The starting design is a nanobody set against phosphoribosylglycinamide formyltransferase 1 from an Altiarchaeales archaeon.

Target: MKVHRMALAHGVKISGCTVMFVDEGKDTGPIIIQKAVPVLEDDTEDTLAERVMSAEKVAYSEALRLFGENRLQVLGDRVRILRKD

Starting nanobody: DVQLQESGGGSVQAGGSLTLSCTASGLGGDPNLMGWYRQAPGKERELIATISDEGYTYYKDSVQGRFIITRDNTGDNTKSTVTLQMNRLKPEDTAVYYCNTKFFRTRRETWGQGTRVTVSS

Folding the sequences together gives this model.
Amino acid sequence: MKVHRMALAHGVKISGCTVMFVDEGKDTGPIIIQKAVPVLEDDTEDTLAERVMSAEKVAYSEALRLFGENRLQVLGDRVRILRKD
Amino acid sequence: DVQLQESGGGSVQAGGSLTLSCTASGLGGDPNLMGWYRQAPGKERELIATISDEGYTYYKDSVQGRFIITRDNTGDNTKSTVTLQMNRLKPEDTAVYYCNTKFFRTRRETWGQGTRVTVSS
Repeated sequence: MKVHRMALAHGVKISGCTVMFVDEGKDTGPIIIQKAVPVLEDDTEDTLAERVMSAEKVAYSEALRLFGENRLQVLGDRVRILRKD
Repeated sequence: DVQLQESGGGSVQAGGSLTLSCTASGLGGDPNLMGWYRQAPGKERELIATISDEGYTYYKDSVQGRFIITRDNTGDNTKSTVTLQMNRLKPEDTAVYYCNTKFFRTRRETWGQGTRVTVSS
């Protein structure tokens, strides 16, 4: 909730979420999926949080599908999404 | 090493239900994905549903709304049980169903032996 309060206080127009899986030896991993959501003029912390959470669930589900289908190729700090064959 | 113990399966008439279960041990507390794949005769193995150790899910479109995947982890995440409730079964759901685990960090996979599900018209 604090991140959404700060976004609203700073007047940002775009928010979103980033999905990554943790790499060996790091606290973070390469970005798999990002989703942007608009910040609307009448947003509260709660309405913005719900919009971000909804996008995050969709993004995470897609990342899990790609991971399970062995379609995520890590190339250094990047991830390529392989075609389904 | 990860060990998988599968149970469930069998034969039902179209419209029926079955429950598959898979217990994974030896997970070592590492974040992982568990899920179910299936392979019908003459077809490639396909991913049908997954669930992370945190409870995030994915469902293939053809099973969305009919299949429900759930997961129980021990508190230290060294052992997990995943259940696939399969409802309103159709003849095209006939396949061998495989439990799978895959670690997010290492990508190491472990497969179950497979459980046959037959749906009669």

Numbering runs sequentially along each chain, without an antibody scheme. The nanobody's CDR1, CDR2 and framework lie along the target helix carrying Tyr60, Leu64 and Phe67, while CDR3 reaches the loop from Phe21 to Glu24 and the strand at Leu72. All structures and binding changes here are computed, not measured.

The first trial puts tryptophan in place of Tyr56 in CDR2, which rests on the target's Tyr60, and tyrosine in place of Phe103 in CDR3, which grazes the target's Phe67. Would you expect a stronger or weaker binder? Stronger, by prediction, and both mutations carry into the current lead. Trp56 spans the target's Glu56, Lys57 and Tyr60, while Tyr103 remains peripheral. The broader ring plausibly helps, though the binder's Lys60 also loses a repulsive approach to the target's Lys84.

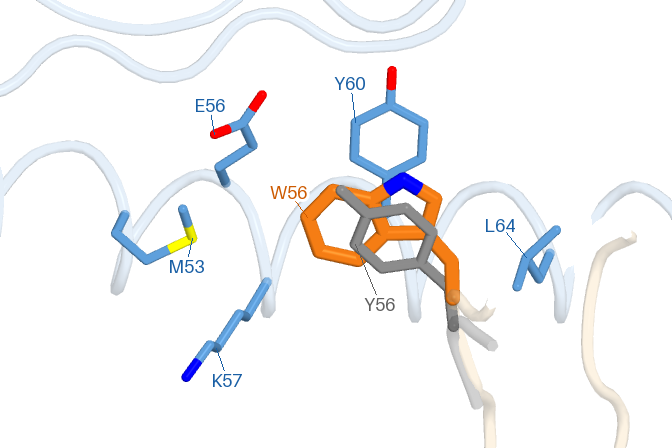
Tryptophan in place of Tyr56 near the target's Glu56, Lys57 and Tyr60, with the old side chain gray, the new orange and the target blue. Each close-up shows one of several predicted models, with close polar atoms joined by dashes; the description keeps to bonds found in a majority of the models.

The binder's Trp56 covers those three helix residues, and Arg107 in CDR3 lies against the target's Phe67 and hydrogen-bonds to its Leu72 backbone. Does phenylalanine in place of Trp56, with leucine in place of Arg107, improve recognition? No, predicted recognition worsens greatly. Phe56 reaches only Tyr60, and Leu107 keeps Phe67 but cannot donate a side-chain hydrogen bond. Either loss could matter.

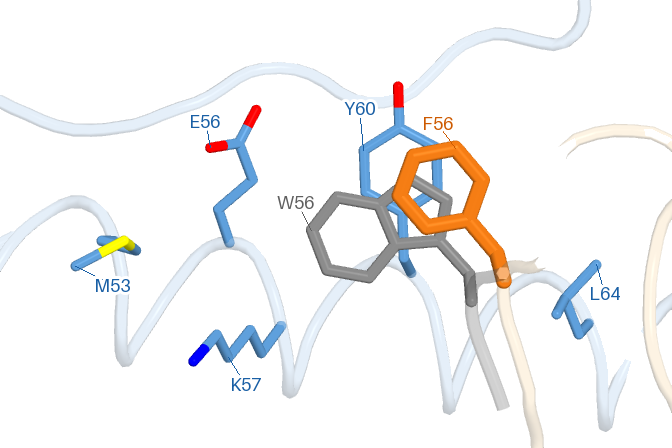
Phenylalanine in place of Trp56 near the target's Glu56, Lys57 and Tyr60.

The binder's Tyr103 only brushes the target's Phe67, while Arg107 engages Phe67 and Leu72. With arginine in place of Tyr103 and lysine in place of Arg107, does the binder become less sticky? No, it is modelled as about equally sticky, and the lead stays. Arg103 remains marginal. Lys107 gives up Phe67 but keeps the backbone bond, suggesting that the bond matters more.

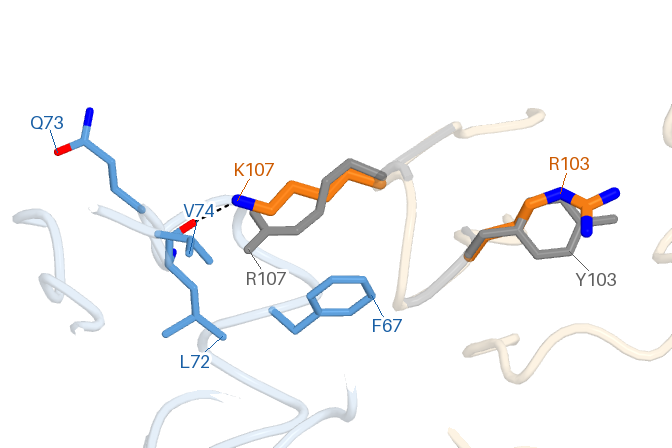
Arginine in place of Tyr103 and lysine in place of Arg107 near the target's Phe67 and Leu72.

Does tyrosine in place of Trp56, on the target helix, together with glycine in place of Arg107, at the target's Phe67 and Leu72, reduce affinity? Yes, predicted affinity decreases. Tyr56 meets only the target's Tyr60, and Gly107 has no steady contact, so the interface probably suffers from shrinking at both sites.

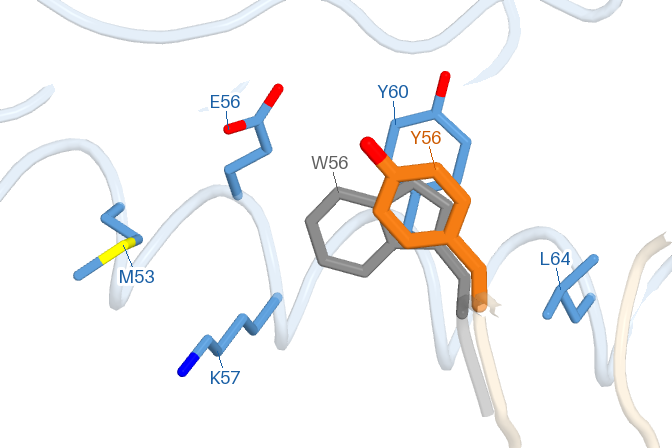
Tyrosine in place of Trp56 near the target's Glu56, Lys57 and Tyr60.

In CDR3, Phe104 nestles against the target's Phe21, Leu64 and Phe67, and Arg105 lies along its Asp23 and Glu24. Does glycine in place of Phe104, with tyrosine in place of Arg105, strengthen binding? No, computed binding gets weaker. Tyr105 finds the target's Phe21, Asp23 and Val74, but Gly104 hardly reaches anything, and the binder's Lys102 loses its bond to the Phe67 backbone. Uncovering the hydrophobic patch and removing a positive charge beside acidic residues may both be costly.

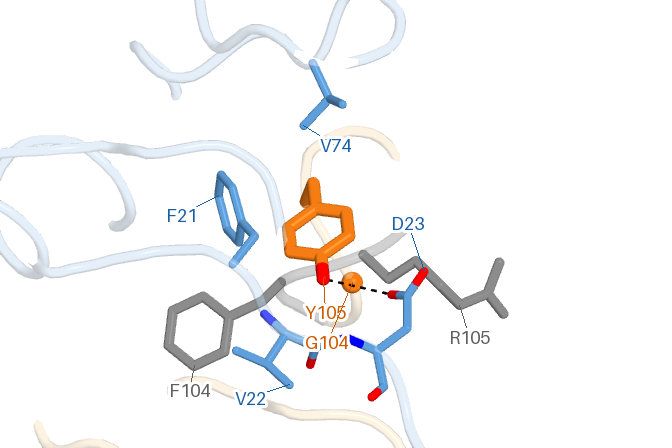
Glycine in place of Phe104 and tyrosine in place of Arg105 near the target's Phe21, Asp23 and Val74, with the old binder overlaid on the new pose.

In CDR2, Trp56 covers the target's Glu56, Lys57 and Tyr60, and Tyr58 sits on its Ser61 and Arg65. Would lysine in place of Trp56 and tryptophan in place of Tyr58 give a stronger or weaker binder? Weaker, the model predicts. The nanobody shifts, leaving Lys56 grazing the target's Gly68 and Trp58 against its Asn70. CDR2 appears to have lost its footing on the helix.

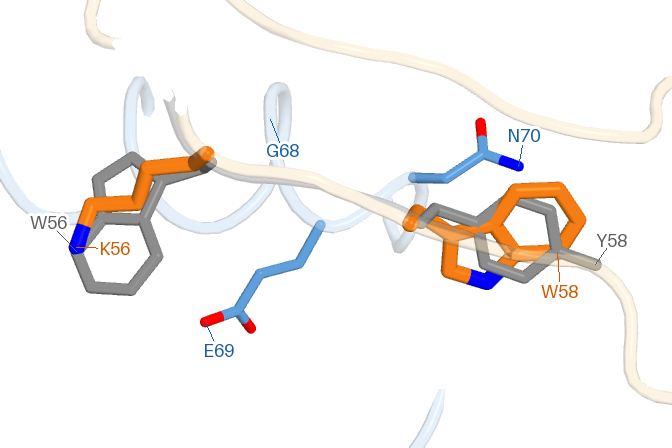
Lysine in place of Trp56 and tryptophan in place of Tyr58 near the target's Gly68, Glu69 and Asn70, with the old binder overlaid on the new pose.

Thr57 in CDR2 skims the target's Ser61 and Leu64, much as Tyr103 skims its Phe67. Does aspartate in place of Thr57, with glutamate in place of Tyr103, improve recognition? No, predicted recognition is essentially unaffected, and neither mutation is kept. Both acids make the same faint contacts, so these positions seem peripheral enough to tolerate charge.

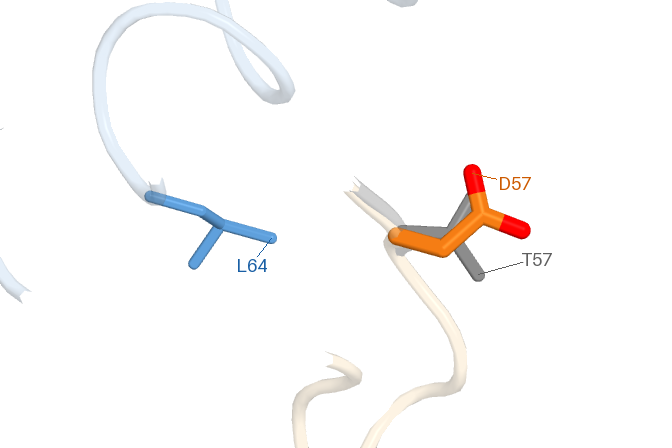
Aspartate in place of Thr57 near the target's Leu64.

With tryptophan in place of Tyr58, over the target's Ser61 and Arg65, and glutamate in place of Phe104, on its hydrophobic patch, does the binder become less sticky? Yes, less sticky in the model. Trp58 keeps both partners, but Glu104 loses Leu64 and sets a charge against the target's Phe21 and Phe67, a likely poor match. The binder's Arg105 also leaves the target's Asp23, and the Lys60 repulsion from the starting design returns.

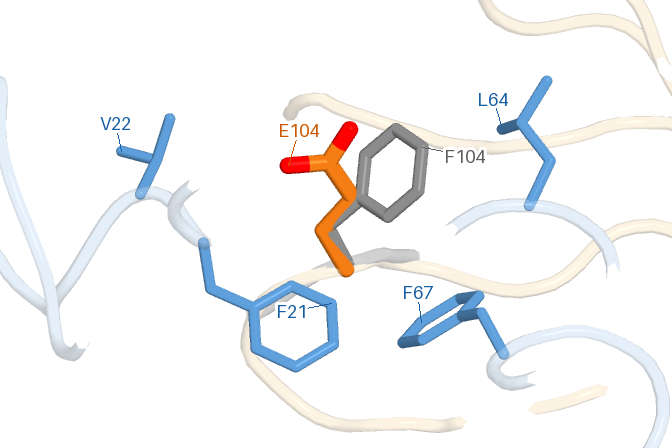
Glutamate in place of Phe104 near the target's Phe21, Leu64 and Phe67.

Does asparagine in place of both Tyr58, at the target's Ser61 and Arg65, and Arg105, at its Asp23 and Glu24, reduce affinity? Yes, predicted affinity falls sharply. No reliable docking emerges, so there are no new contacts to read. Losing a ring and a complementary charge together may be too much.

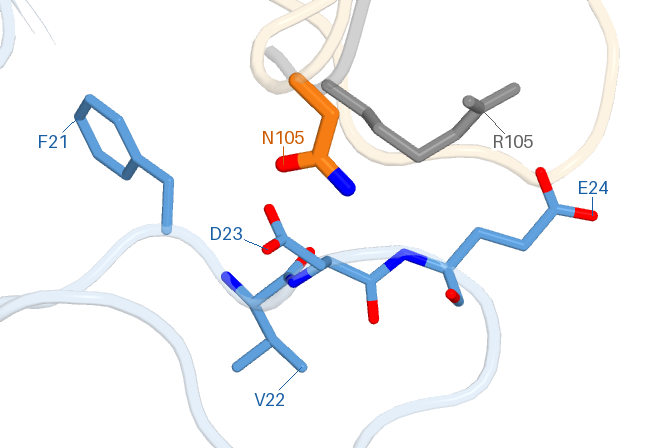
Asparagine in place of Arg105 near the target's Phe21, Asp23 and Glu24, overlaid on the lead's pose.

At those same helix and loop contacts, does arginine in place of Tyr58, with asparagine in place of Arg105, strengthen binding? No, predicted binding gets much weaker, and the placement is again uncertain. Arg58 might be repelled by the target's Arg65, but the repeated Asn105 could equally be responsible.

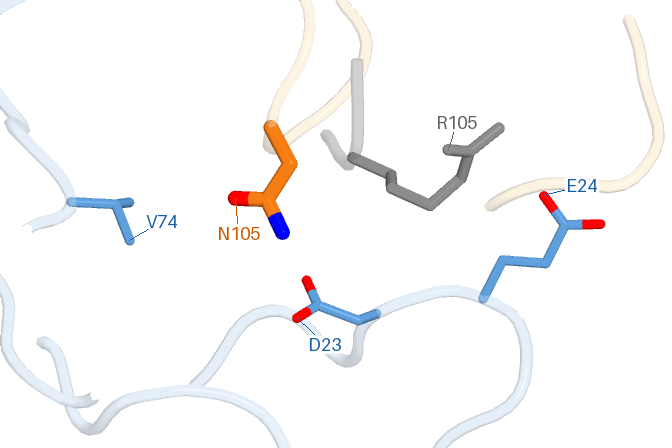
Asparagine in place of Arg105 near the target's Asp23, Glu24 and Val74, overlaid on the lead's pose.

Would leucine in place of Tyr58, on the target's Ser61 and Arg65, and methionine in place of Arg107, at its Phe67 and Leu72, make a stronger or weaker binder? Far weaker, by prediction, without a trustworthy pose. Leucine lacks a flat ring and methionine cannot donate the bond to the target backbone, and either might explain it.

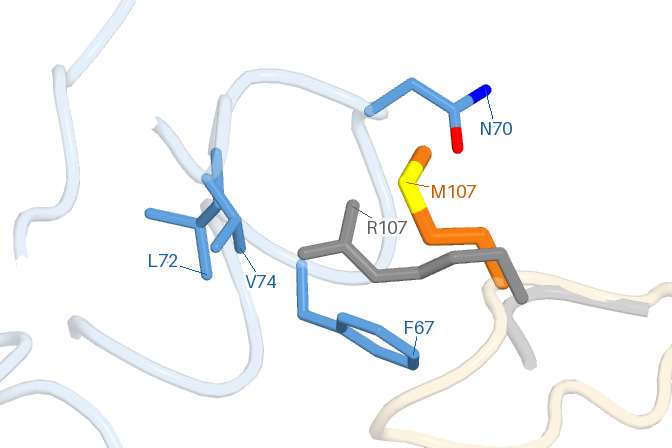
Methionine in place of Arg107 near the target's Phe67, Leu72 and Val74, overlaid on the lead's pose.

Glu109 in CDR3 only grazes the target's Asn70. Does aspartate in place of Glu109, with leucine in place of Tyr58 on the helix, improve recognition? No, modelled recognition is much worse, and the complex is poorly defined. Shortening a marginal acid is a mild change, so suspicion falls on losing Tyr58.

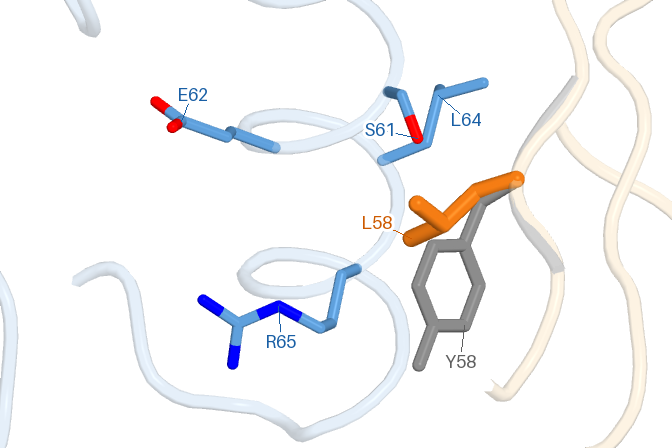
Leucine in place of Tyr58 near the target's Ser61, Leu64 and Arg65, overlaid on the lead's pose.

Leu33 in CDR1 presses on the target's Leu64 and Phe67. With tyrosine in place of Leu33 and arginine in place of Glu109, beside the target's Asn70, does the binder become less sticky? Yes, it is predicted to be less sticky. Yet Tyr33 adds the target's Gly68, and Arg109 hydrogen-bonds to Asn70 and the Gly68 backbone. These added contacts do not explain the decline.

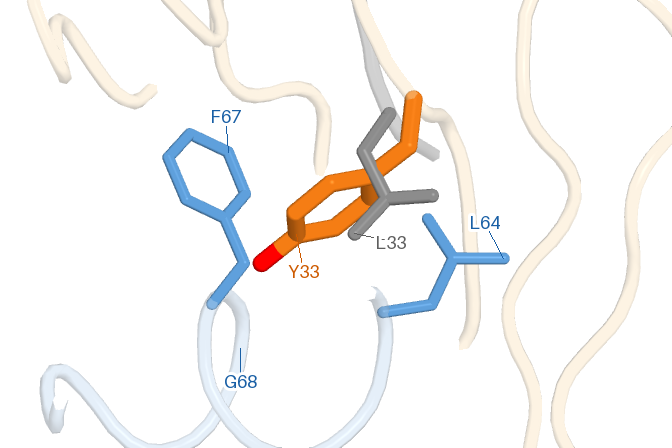
Tyrosine in place of Leu33 near the target's Leu64, Phe67 and Gly68.

Does asparagine in place of Leu33, at the target's Leu64 and Phe67, with arginine in place of Tyr58, at its Ser61 and Arg65, reduce affinity? Yes, computed affinity drops steeply, and no dependable pose is found. Asparagine probably suits the greasy surface poorly, and the ring at 58 is again missing.

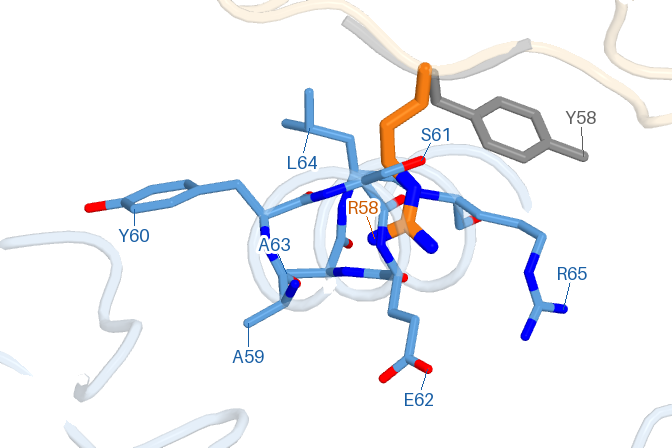
Arginine in place of Tyr58 near the target's Ser61, Leu64 and Arg65, overlaid on the lead's pose.

Gly28 in CDR1 has no steady contact, while Arg107 holds the target's Phe67 and Leu72. Does isoleucine in place of Gly28, with histidine in place of Arg107, strengthen binding? Yes, predicted binding strengthens, and this pair joins the current lead. His107 rests on the target's Gln73 and Val74 and hydrogen-bonds to the Val74 backbone. The target's Leu64 now meets the binder's Ser52 and Tyr58 instead of Leu33 and Phe104, and the binder's Asn32 gains Phe67 as Lys102 loses its bond there. Histidine may fit the strand better, though Ile28, still out of contact, could act through loop shape.

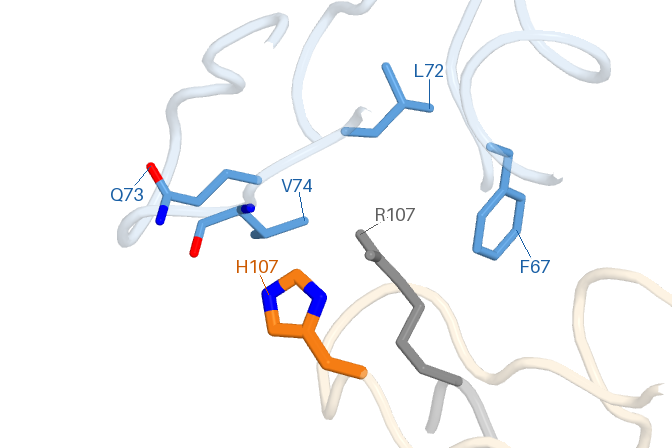
Histidine in place of Arg107 near the target's Phe67, Leu72, Gln73 and Val74.

The binder's Tyr58 now covers the target's Ser61, Leu64 and Arg65, with Thr57 brushing the first two. Would asparagine in place of Thr57 and arginine in place of Tyr58 give a stronger or weaker binder? Much weaker, the model says, with no credible placement. Since position 57 tolerated aspartate earlier, losing Tyr58 is the likelier cause.

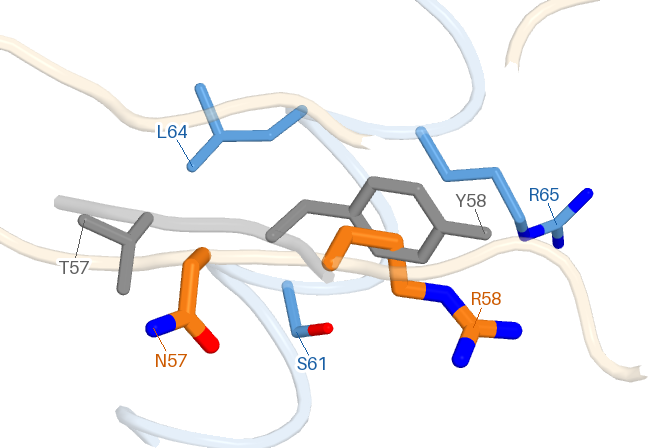
Asparagine in place of Thr57 and arginine in place of Tyr58 near the target's Ser61, Leu64 and Arg65, overlaid on the lead's pose.

The binder's Leu33 touches the target's Phe67, and His107 holds its Gln73 and Val74. Does isoleucine in place of Leu33, with asparagine in place of His107, improve recognition? No, predicted recognition worsens. Ile33 regains the target's Leu64, but the binder's Asn32 and Ser52 lose their contacts, and Asn107 only skims the target's Leu72. The missing backbone bond probably contributes.

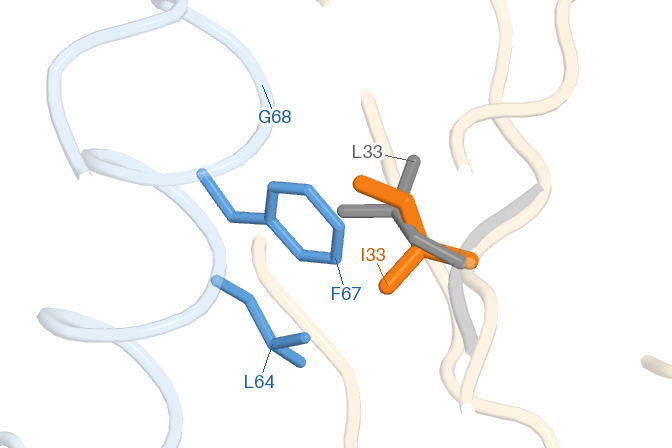
Isoleucine in place of Leu33 near the target's Leu64, Phe67 and Gly68.

The best design overall carries Ile28, Trp56, Tyr103 and His107, and is predicted to bind far better than the start, with a confidently modelled interface.

Final nanobody: DVQLQESGGGSVQAGGSLTLSCTASGLIGDPNLMGWYRQAPGKERELIATISDEGWTYYKDSVQGRFIITRDNTGDNTKSTVTLQMNRLKPEDTAVYYCNTKYFRTHRETWGQGTRVTVSS

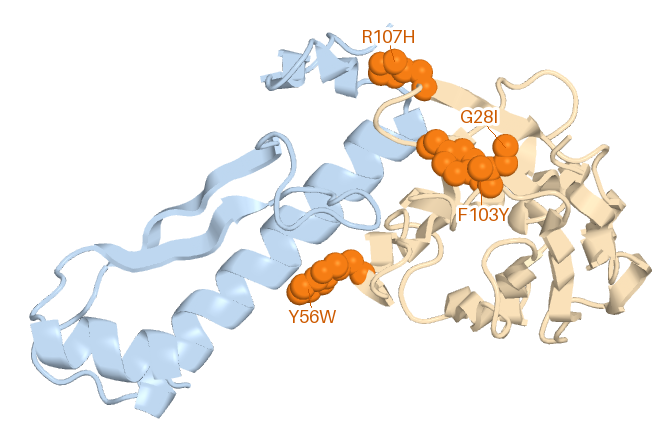
The final complex, with the target pale blue, the binder pale orange and the mutated side chains as orange spheres.

Because the mutations came in pairs, preferences at single positions remain inferences. Along the target helix, the predictions favor a broad tryptophan at binder position 56 over Glu56, Lys57 and Tyr60, tyrosine at 58 over Ser61, Leu64 and Arg65, and leucine at 33 against Phe67. In CDR3 they favor phenylalanine at 104, which ends up in a hydrophobic pocket including the target's Phe21, Ile32, Phe67 and Val74, and arginine at 105, salt-bridged to its Asp23. Position 107 does best with a donor that reaches the target strand's backbone, with histidine in the top design. Binder positions 57 and 103 look permissive.

The predictions argue against shrinking Trp56, putting glycine or an acid at 104, and giving up the backbone bond at 107. Above all, they favor keeping the ring at 58: every variant without one lacked a reliable pose.